# Designing a nanobody against a Streptomyces barstar-domain protein

The target is a Streptomyces protein containing a barstar domain, named for the inhibitor of the ribonuclease barnase. Its largely helical site mixes charged and nonpolar side chains and is edged by loops.

Target sequence: MQTSTHSIRPLSASETVPASAKEILGTRCRTNIDLYAEWASVLGFPAWFGHNWTAFEDCLRTLADGSGPVTIVLRNAALLLEDEGPRELGVFLDILESNAFGLLLLDDSACDLGRLARRVTAAGFSLSALAEG

Starting nanobody (116 residues): QVQLQESGGGLVQPGGSLRLSCAASGDISSILRVGWYRQSPGKQRELVATILYSDYPSHVYSVKGRFTISRENAKNAWYLQMNSLKPEDTGVYYCHARLGGFRRSWGQGTQVTVSS

This is the structural model for those sequences.
Amino acid sequence: MQTSTHSIRPLSASETVPASAKEILGTRCRTNIDLYAEWASVLGFPAWFGHNWTAFEDCLRTLADGSGPVTIVLRNAALLLEDEGPRELGVFLDILESNAFGLLLLDDSACDLGRLARRVTAAGFSLSALAEG
Amino acid sequence: QVQLQESGGGLVQPGGSLRLSCAASGDISSILRVGWYRQSPGKQRELVATILYSDYPSHVYSVKGRFTISRENAKNAWYLQMNSLKPEDTGVYYCHARLGGFRRSWGQGTQVTVSS
């Protein structure tokens, strides 16, 4: 069975959220500024975190080096960067993929995840490619 | 499609400086990361510096003690400032953009020669 620890994909209907997962709230990630704060709080980014994409990427790399793999679940995933343009979503996805970070996407509605999927495509990414990692 | 055009290359003595420029045109909104690669004769193309092409209008980032990369979103441009140049820095320098879905665009290259 092939399973990538760095895939970006919906949580399947038969899956449960792992007990060890770090949970990120999409309701707190609608803008890049809100996303920086939510991720820093949940993942424990250091005090020097500068709240920009470069610092965000640096903090993720530091986390992976020090802690090993981290399972991250994004709840209300359709709201991810919903108040930003396609470039900001694209930069976020590029950071995760470039640094082998996975993300389990969870939302109450399949329609809501469909909206996110269309935004991912508009940012130039393939959801199926992201799911395979 | 994104088209990239380098400028600023040339011949310089050891210890000198050059500033490379890259101008982008086309689908600018698809650009996510920008940077510079170089290729010395007989070697593979290697990364020199990159920075994210985020919503900040300008950004300056020191990559190595002698090199600084910067970008100006208003001009759709990024730069490589190279100081204290050495003969081993000789090569063809390519500007580079990474687009959505990990697609890449490359310039045609500009020659940098560091020689007495």

Numbering runs sequentially along each chain, without an antibody scheme, and substitutions always belong to the binder. Every structure and outcome here is a prediction, with no measured affinity behind it. Each trial is compared with the running best, initially the starting nanobody.

## CDR1 and CDR2

Trial 1. What happens when R33Q in CDR1 is paired with Y53M in CDR2?

Result: The pair is computed to be strongly unfavorable. Binder Arg33 normally forms salt bridges with target Glu57 and Asp94, while binder Tyr53 rests against target Arg87. The variant has no reliable pose. Losing the positive charge is a plausible cause, but the two effects cannot be separated.

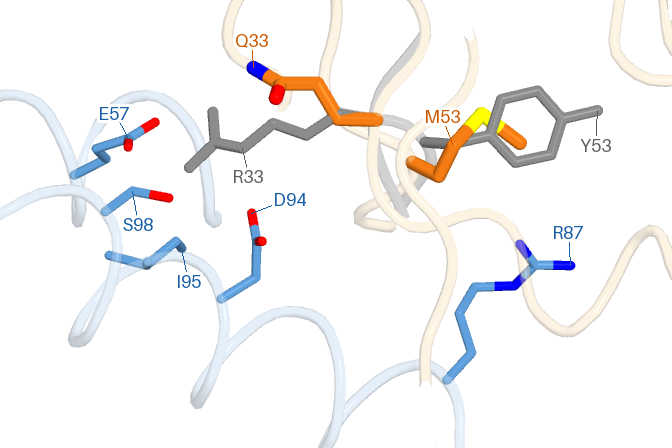
R33Q and Y53M overlaid on the earlier pose near target Glu57, Arg87 and Asp94, with old side chains gray, new ones orange and target residues blue. Dashes in these pictures mark polar contacts in a single prediction; the text counts only contacts that most of the models share.

Trial 2. How do I31R in CDR1 and S54E in CDR2 fare?

Result: They are computed to be highly unfavorable, and the binder cannot be placed with confidence. In the running best, the Ile31 backbone hydrogen-bonds to target Arg87, and Ser54 grazes target Trp53, Arg87 and Glu88. Each new charge could meet a like charge there.

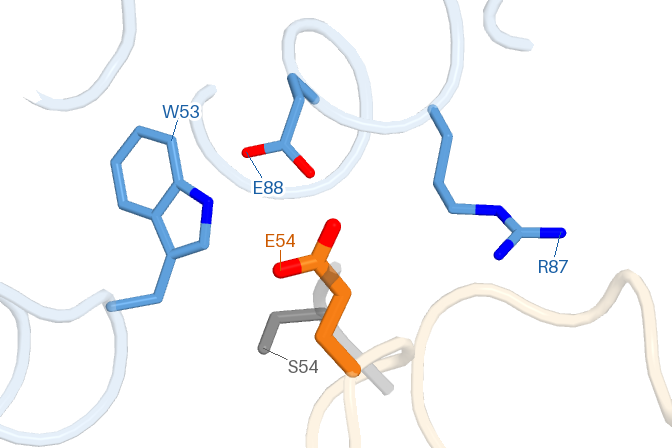
S54E beside target Trp53, Arg87 and Glu88.

Trial 3. What does I28G do in CDR1?

Result: The substitution is computed to be unfavorable. The backbone hydrogen bond from binder position 28 to target Arg87 fades and the pose shifts. New backbone bonds, from binder Ser29 to target Arg87 and binder Tyr56 to target Thr54, do not compensate. Glycine may leave the loop too flexible.

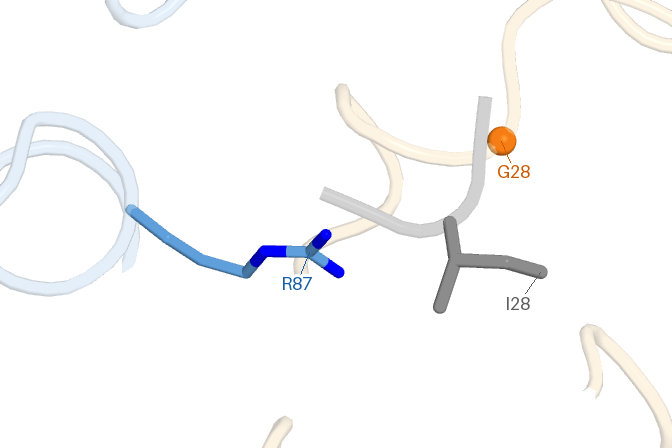
I28G beside target Arg87.

Trial 4. What follows from lengthening an acidic CDR2 side chain with D55E?

Result: The longer acid is computed to be unfavorable. Binder Asp55 lies near the like-charged target Glu88, whereas Glu55 makes no lasting contact. Removing that encounter might be expected to help, so the contacts leave the outcome unexplained.

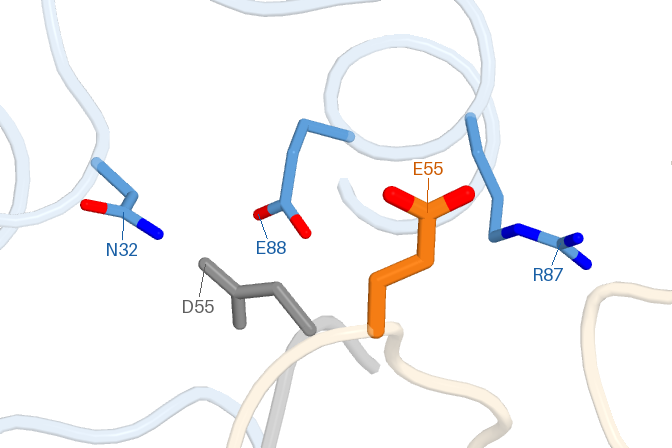
D55E with target Asn32, Arg87 and Glu88.

## CDR3 and the neighboring CDR1 loop

Trial 5. How does CDR3 respond to R98N with G101W?

Result: Together they are computed to be unfavorable. Binder Arg98 makes a salt bridge to target Asp94 and a hydrogen bond to target Ser98; neutral Asn98 only brushes Asp94. Binder Trp101 retains the backbone bond to target Gly124 and adds packing on Gly124 and Phe125, while binder Leu32 leaves target Val91. The lost interactions probably outweigh the added surface.

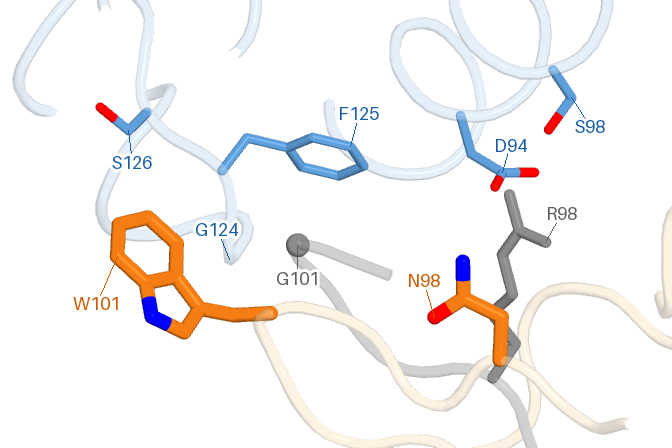
R98N and G101W near target Asp94, Ser98, Gly124 and Phe125.

Trial 6. What comes of S30T in CDR1 plus G100Y in CDR3?

Result: This combination is computed to be favorable and becomes the running best. Binder position 30 has no steady contact before or after. Binder Gly100 only skims the target, but Tyr100 lies against target Pro86, Arg87, Ala122 and Ala123, a patch that could suit a broad ring. Binder Ser29 and Leu32 also engage target Arg87, and binder Arg98 bonds to the target Gly124 backbone. Tyrosine is the likelier contributor, though this trial does not isolate it.

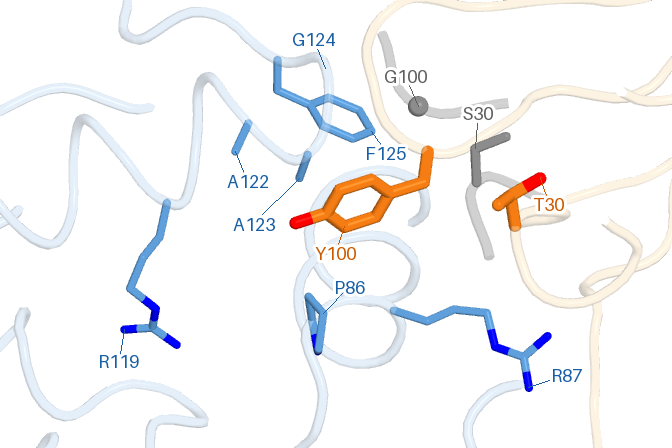
G100Y and S30T, with target Pro86, Arg87, Ala122 and Ala123.

Trial 7. What if Y100L and F102L replace two CDR3 rings?

Result: The leucines are computed to be unfavorable. Binder Leu100 keeps target Arg87 and Ala123 but loses Pro86 and Ala122. Binder Phe102 touches target Thr121, Gly124 and Phe125, whereas Leu102 retains only Gly124. Reduced coverage may be responsible, at either position or both.

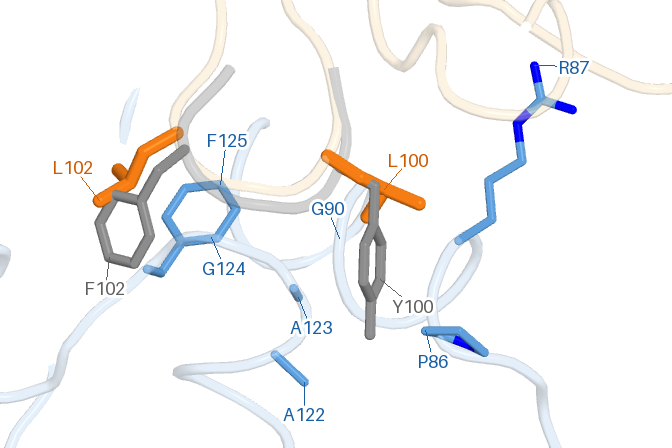
Y100L and F102L near target Pro86, Arg87, Ala122 and Gly124.

Trial 8. What is the effect of L32V in CDR1?

Result: Although just one carbon shorter, valine is computed to be strongly unfavorable. Binder Leu32 nestles against target Arg87, Gly90 and Phe125, while Val32 sits against target Asp94 instead. Binder Tyr100 also loses target Pro86 and Ala122, suggesting that leucine's reach helps seat CDR3.

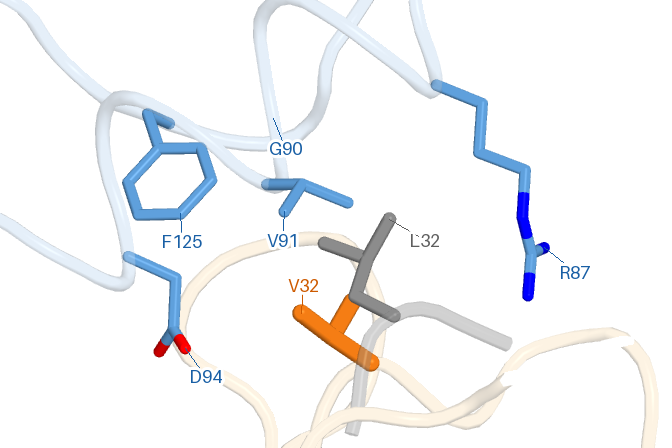
L32V among target Arg87, Gly90, Val91, Asp94 and Phe125.

Trial 9. How does Y100Q fare on its own?

Result: Glutamine is computed to be very unfavorable. It replaces the ring lying on target Pro86, Arg87, Ala122 and Ala123, and no dependable pose emerges. A flexible polar chain seems poorly suited to this patch.

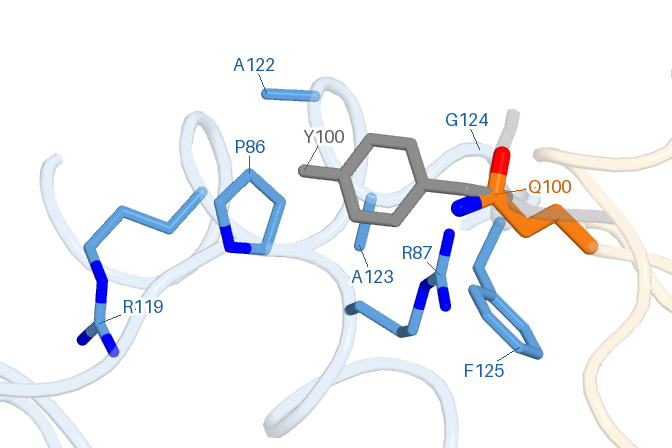
Y100Q near target Pro86, Arg87, Ala122 and Ala123.

Trial 10. What does F102T do?

Result: Threonine is computed to be about neutral, so the running best stays. Packing on target Thr121, Gly124 and Phe125 shrinks to a light touch on Gly124, and binder Arg98 loses its salt bridge to target Asp94. The ring appears dispensable, which points toward position 100 as the cost in trial 7.

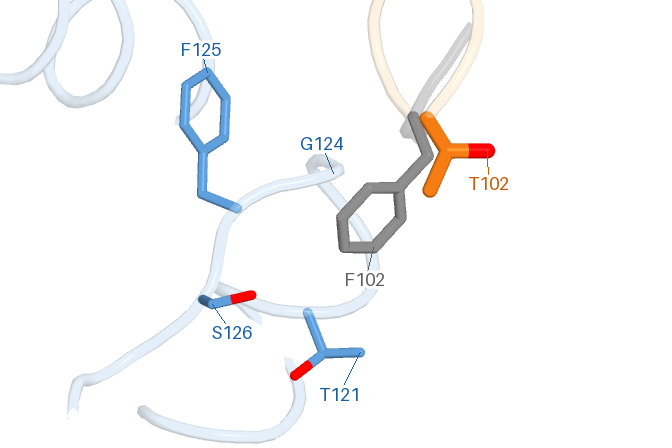
F102T beside target Thr121, Gly124 and Phe125.

Trial 11. What happens with I28L and Y100S together?

Result: The calculation finds the pair unfavorable. Binder position 28 just grazes target Arg87 either way. Binder Ser100 exchanges tyrosine's broad footprint for target Gly124 alone, and binder Ser29 and Leu32 lose their contacts with target Arg87. This again suggests that the ring matters, though I28L may contribute.

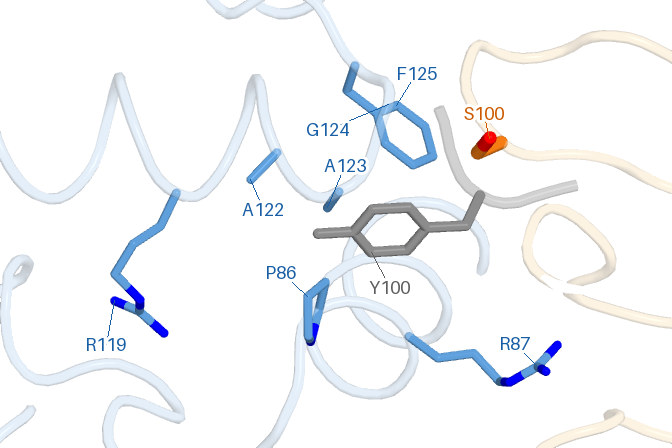
Y100S near target Pro86, Arg87, Ala123 and Gly124.

Trial 12. What is the outcome of R33Y in CDR1?

Result: This substitution is computed to be severely unfavorable and yields no trustworthy pose. Tyrosine cannot reproduce the salt bridges from binder Arg33 to target Glu57 and Asp94. As trial 1 suggests, a positive charge seems valuable here despite the nearby target Arg61.

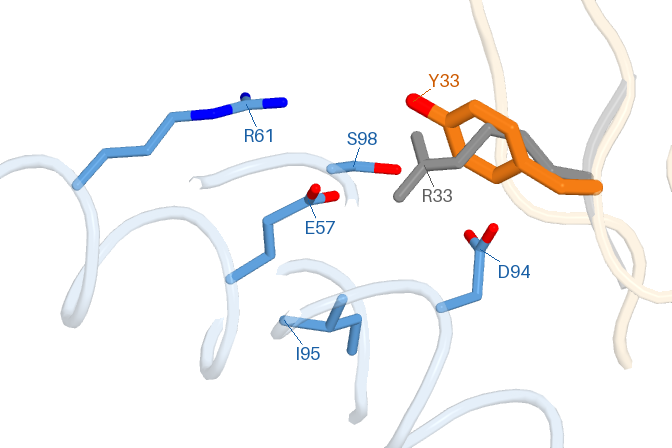
R33Y overlaid on the earlier pose near target Glu57, Arg61 and Asp94.

Trial 13. What if F102G removes a CDR3 side chain entirely?

Result: Glycine is computed to be favorable and joins the running best. The ring's packing on target Thr121, Gly124 and Phe125 gives way to faint contact with Ala123 and Gly124. The contacts do not explain the gain; since threonine is neutral, glycine's backbone freedom may help the loop settle.

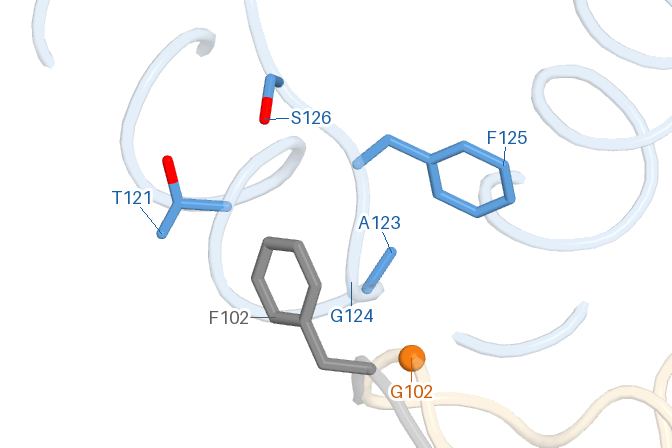
F102G near target Thr121, Ala123, Gly124 and Phe125.

## CDR1 and CDR2 against the target helices

Trial 14. How do L32I and L52D perform?

Result: They are computed to be unfavorable. Binder Ile32 keeps target Arg87, Gly90 and Phe125 but loses Val91. Binder Leu52 touches target Trp53, Glu57 and Ile95, whereas Asp52 meets Trp53 and Val91. A charge among nonpolar residues may be costly, as may isoleucine's different branching.

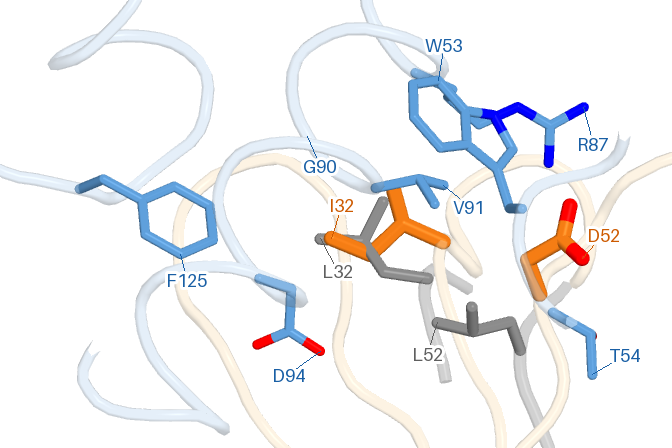
L32I and L52D near target Trp53, Arg87, Gly90, Val91 and Phe125.

Trial 15. What follows from L32D with R33Y?

Result: The pairing is computed to be strongly unfavorable, with no credible pose. It replaces both the leucine lying on target Arg87, Gly90, Val91 and Phe125 and the arginine bridging target Glu57 and Asp94. R33Y alone has a similar effect in trial 12, so the aspartate's share is unknown.

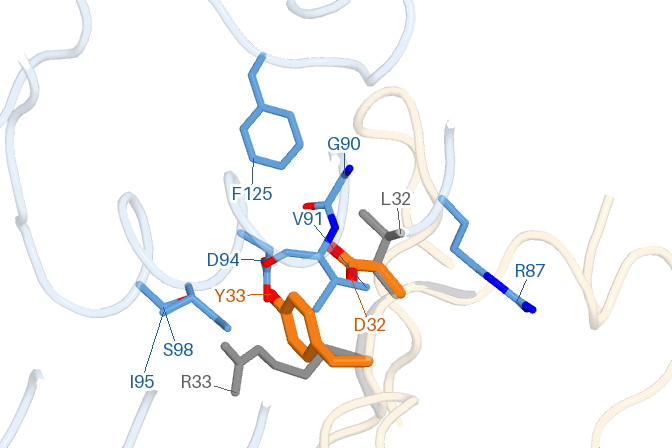
L32D and R33Y overlaid on the earlier pose near target Gly90, Val91, Asp94 and Phe125.

Trial 16. What do S29D, L52A and S54T do together?

Result: The three are computed to be favorable and enter the running best. Binder Asp29 keeps the backbone bond to target Arg87, and its charge may complement that arginine. Binder Ala52 retains only target Ile95, while binder Thr54 reaches target Trp53, where serine has no steady contact. Binder Arg33 gains a hydrogen bond to target Ser98, and binder Ile51 meets target Thr54. A smaller residue at 52 may let CDR2 settle closer, but no substitution can be credited alone.

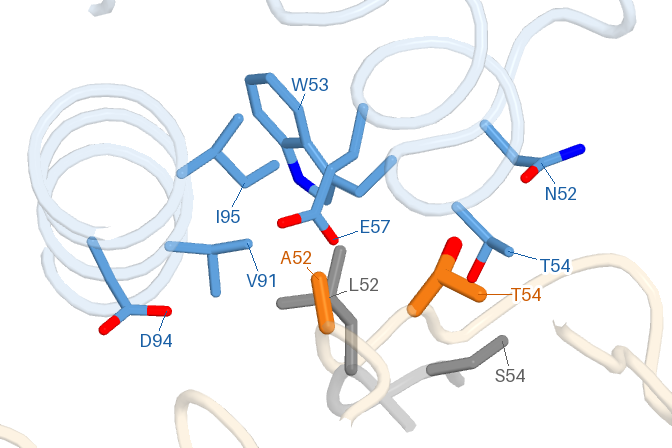
L52A and S54T near target Trp53, Thr54, Glu57 and Ile95.

Trial 17. What is the effect of D29G with Y53R?

Result: This variant is computed to be unfavorable. Binder Gly29 loses the backbone bond to target Arg87. Binder Arg53 gives up tyrosine's hydrogen bond and packing with that arginine for a salt bridge to target Glu88 and contact with Val91. Binder Leu32 also leaves target Arg87, so the new salt bridge apparently cannot repay the losses around that residue.

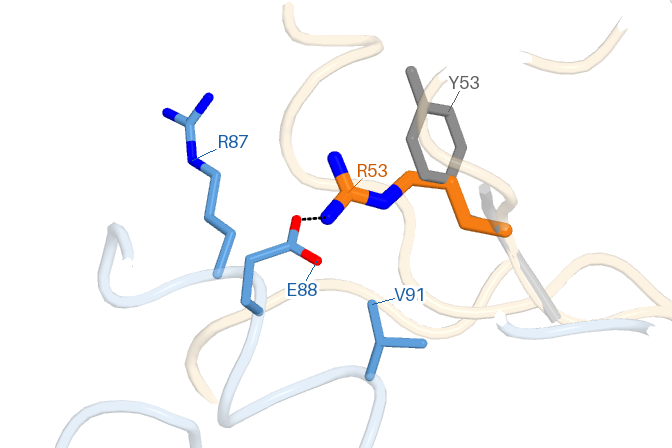
Y53R beside target Arg87, Glu88 and Val91.

## The whole interface

The best design comes from trial 16 and carries S29D, S30T, L52A, S54T, G100Y and F102G. It is computed to be far more favorable than the start, with a confidently predicted interface.

Final nanobody: QVQLQESGGGLVQPGGSLRLSCAASGDIDTILRVGWYRQSPGKQRELVATIAYTDYPSHVYSVKGRFTISRENAKNAWYLQMNSLKPEDTGVYYCHARLYGGRRSWGQGTQVTVSS

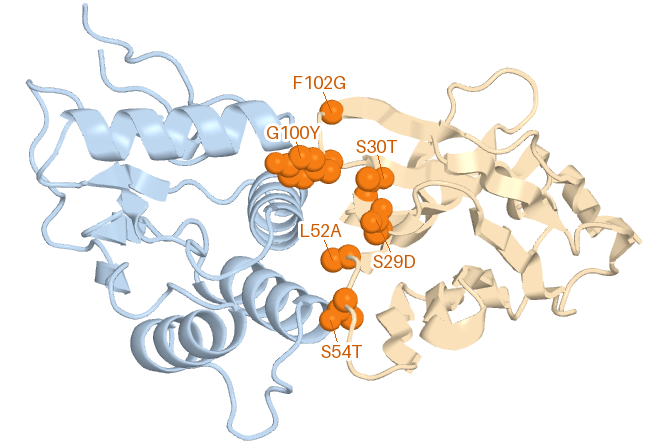
The final complex, with the target pale blue, the binder pale orange and side chains that differ from the start as orange spheres.

The predictions most clearly favor three binder side chains: a positive Arg33 for target Glu57 and Asp94, a nonpolar Leu32 reaching target Gly90, Val91 and Phe125, and an aromatic Tyr100 across target Pro86, Arg87, Ala122 and Ala123.

With less certainty, they favor surrounding target Arg87 with the binder's Asp29 backbone, Tyr53 and Asp55, which forms a salt bridge to it in the final model. They also support binder Arg98 facing target Asp94 and Glu97, small Ala52 against target Ile95, and binder Thr54 against target Trp53. Among the residues tried at binder position 102, glycine does best.

On the binder, the predictions argue against removing the charge at 33, shortening Leu32, replacing the ring at 100, putting glycine at 28 or lengthening Asp55. New charges at 31, 52, 53 and 54 also appear in unfavorable variants, though never alone.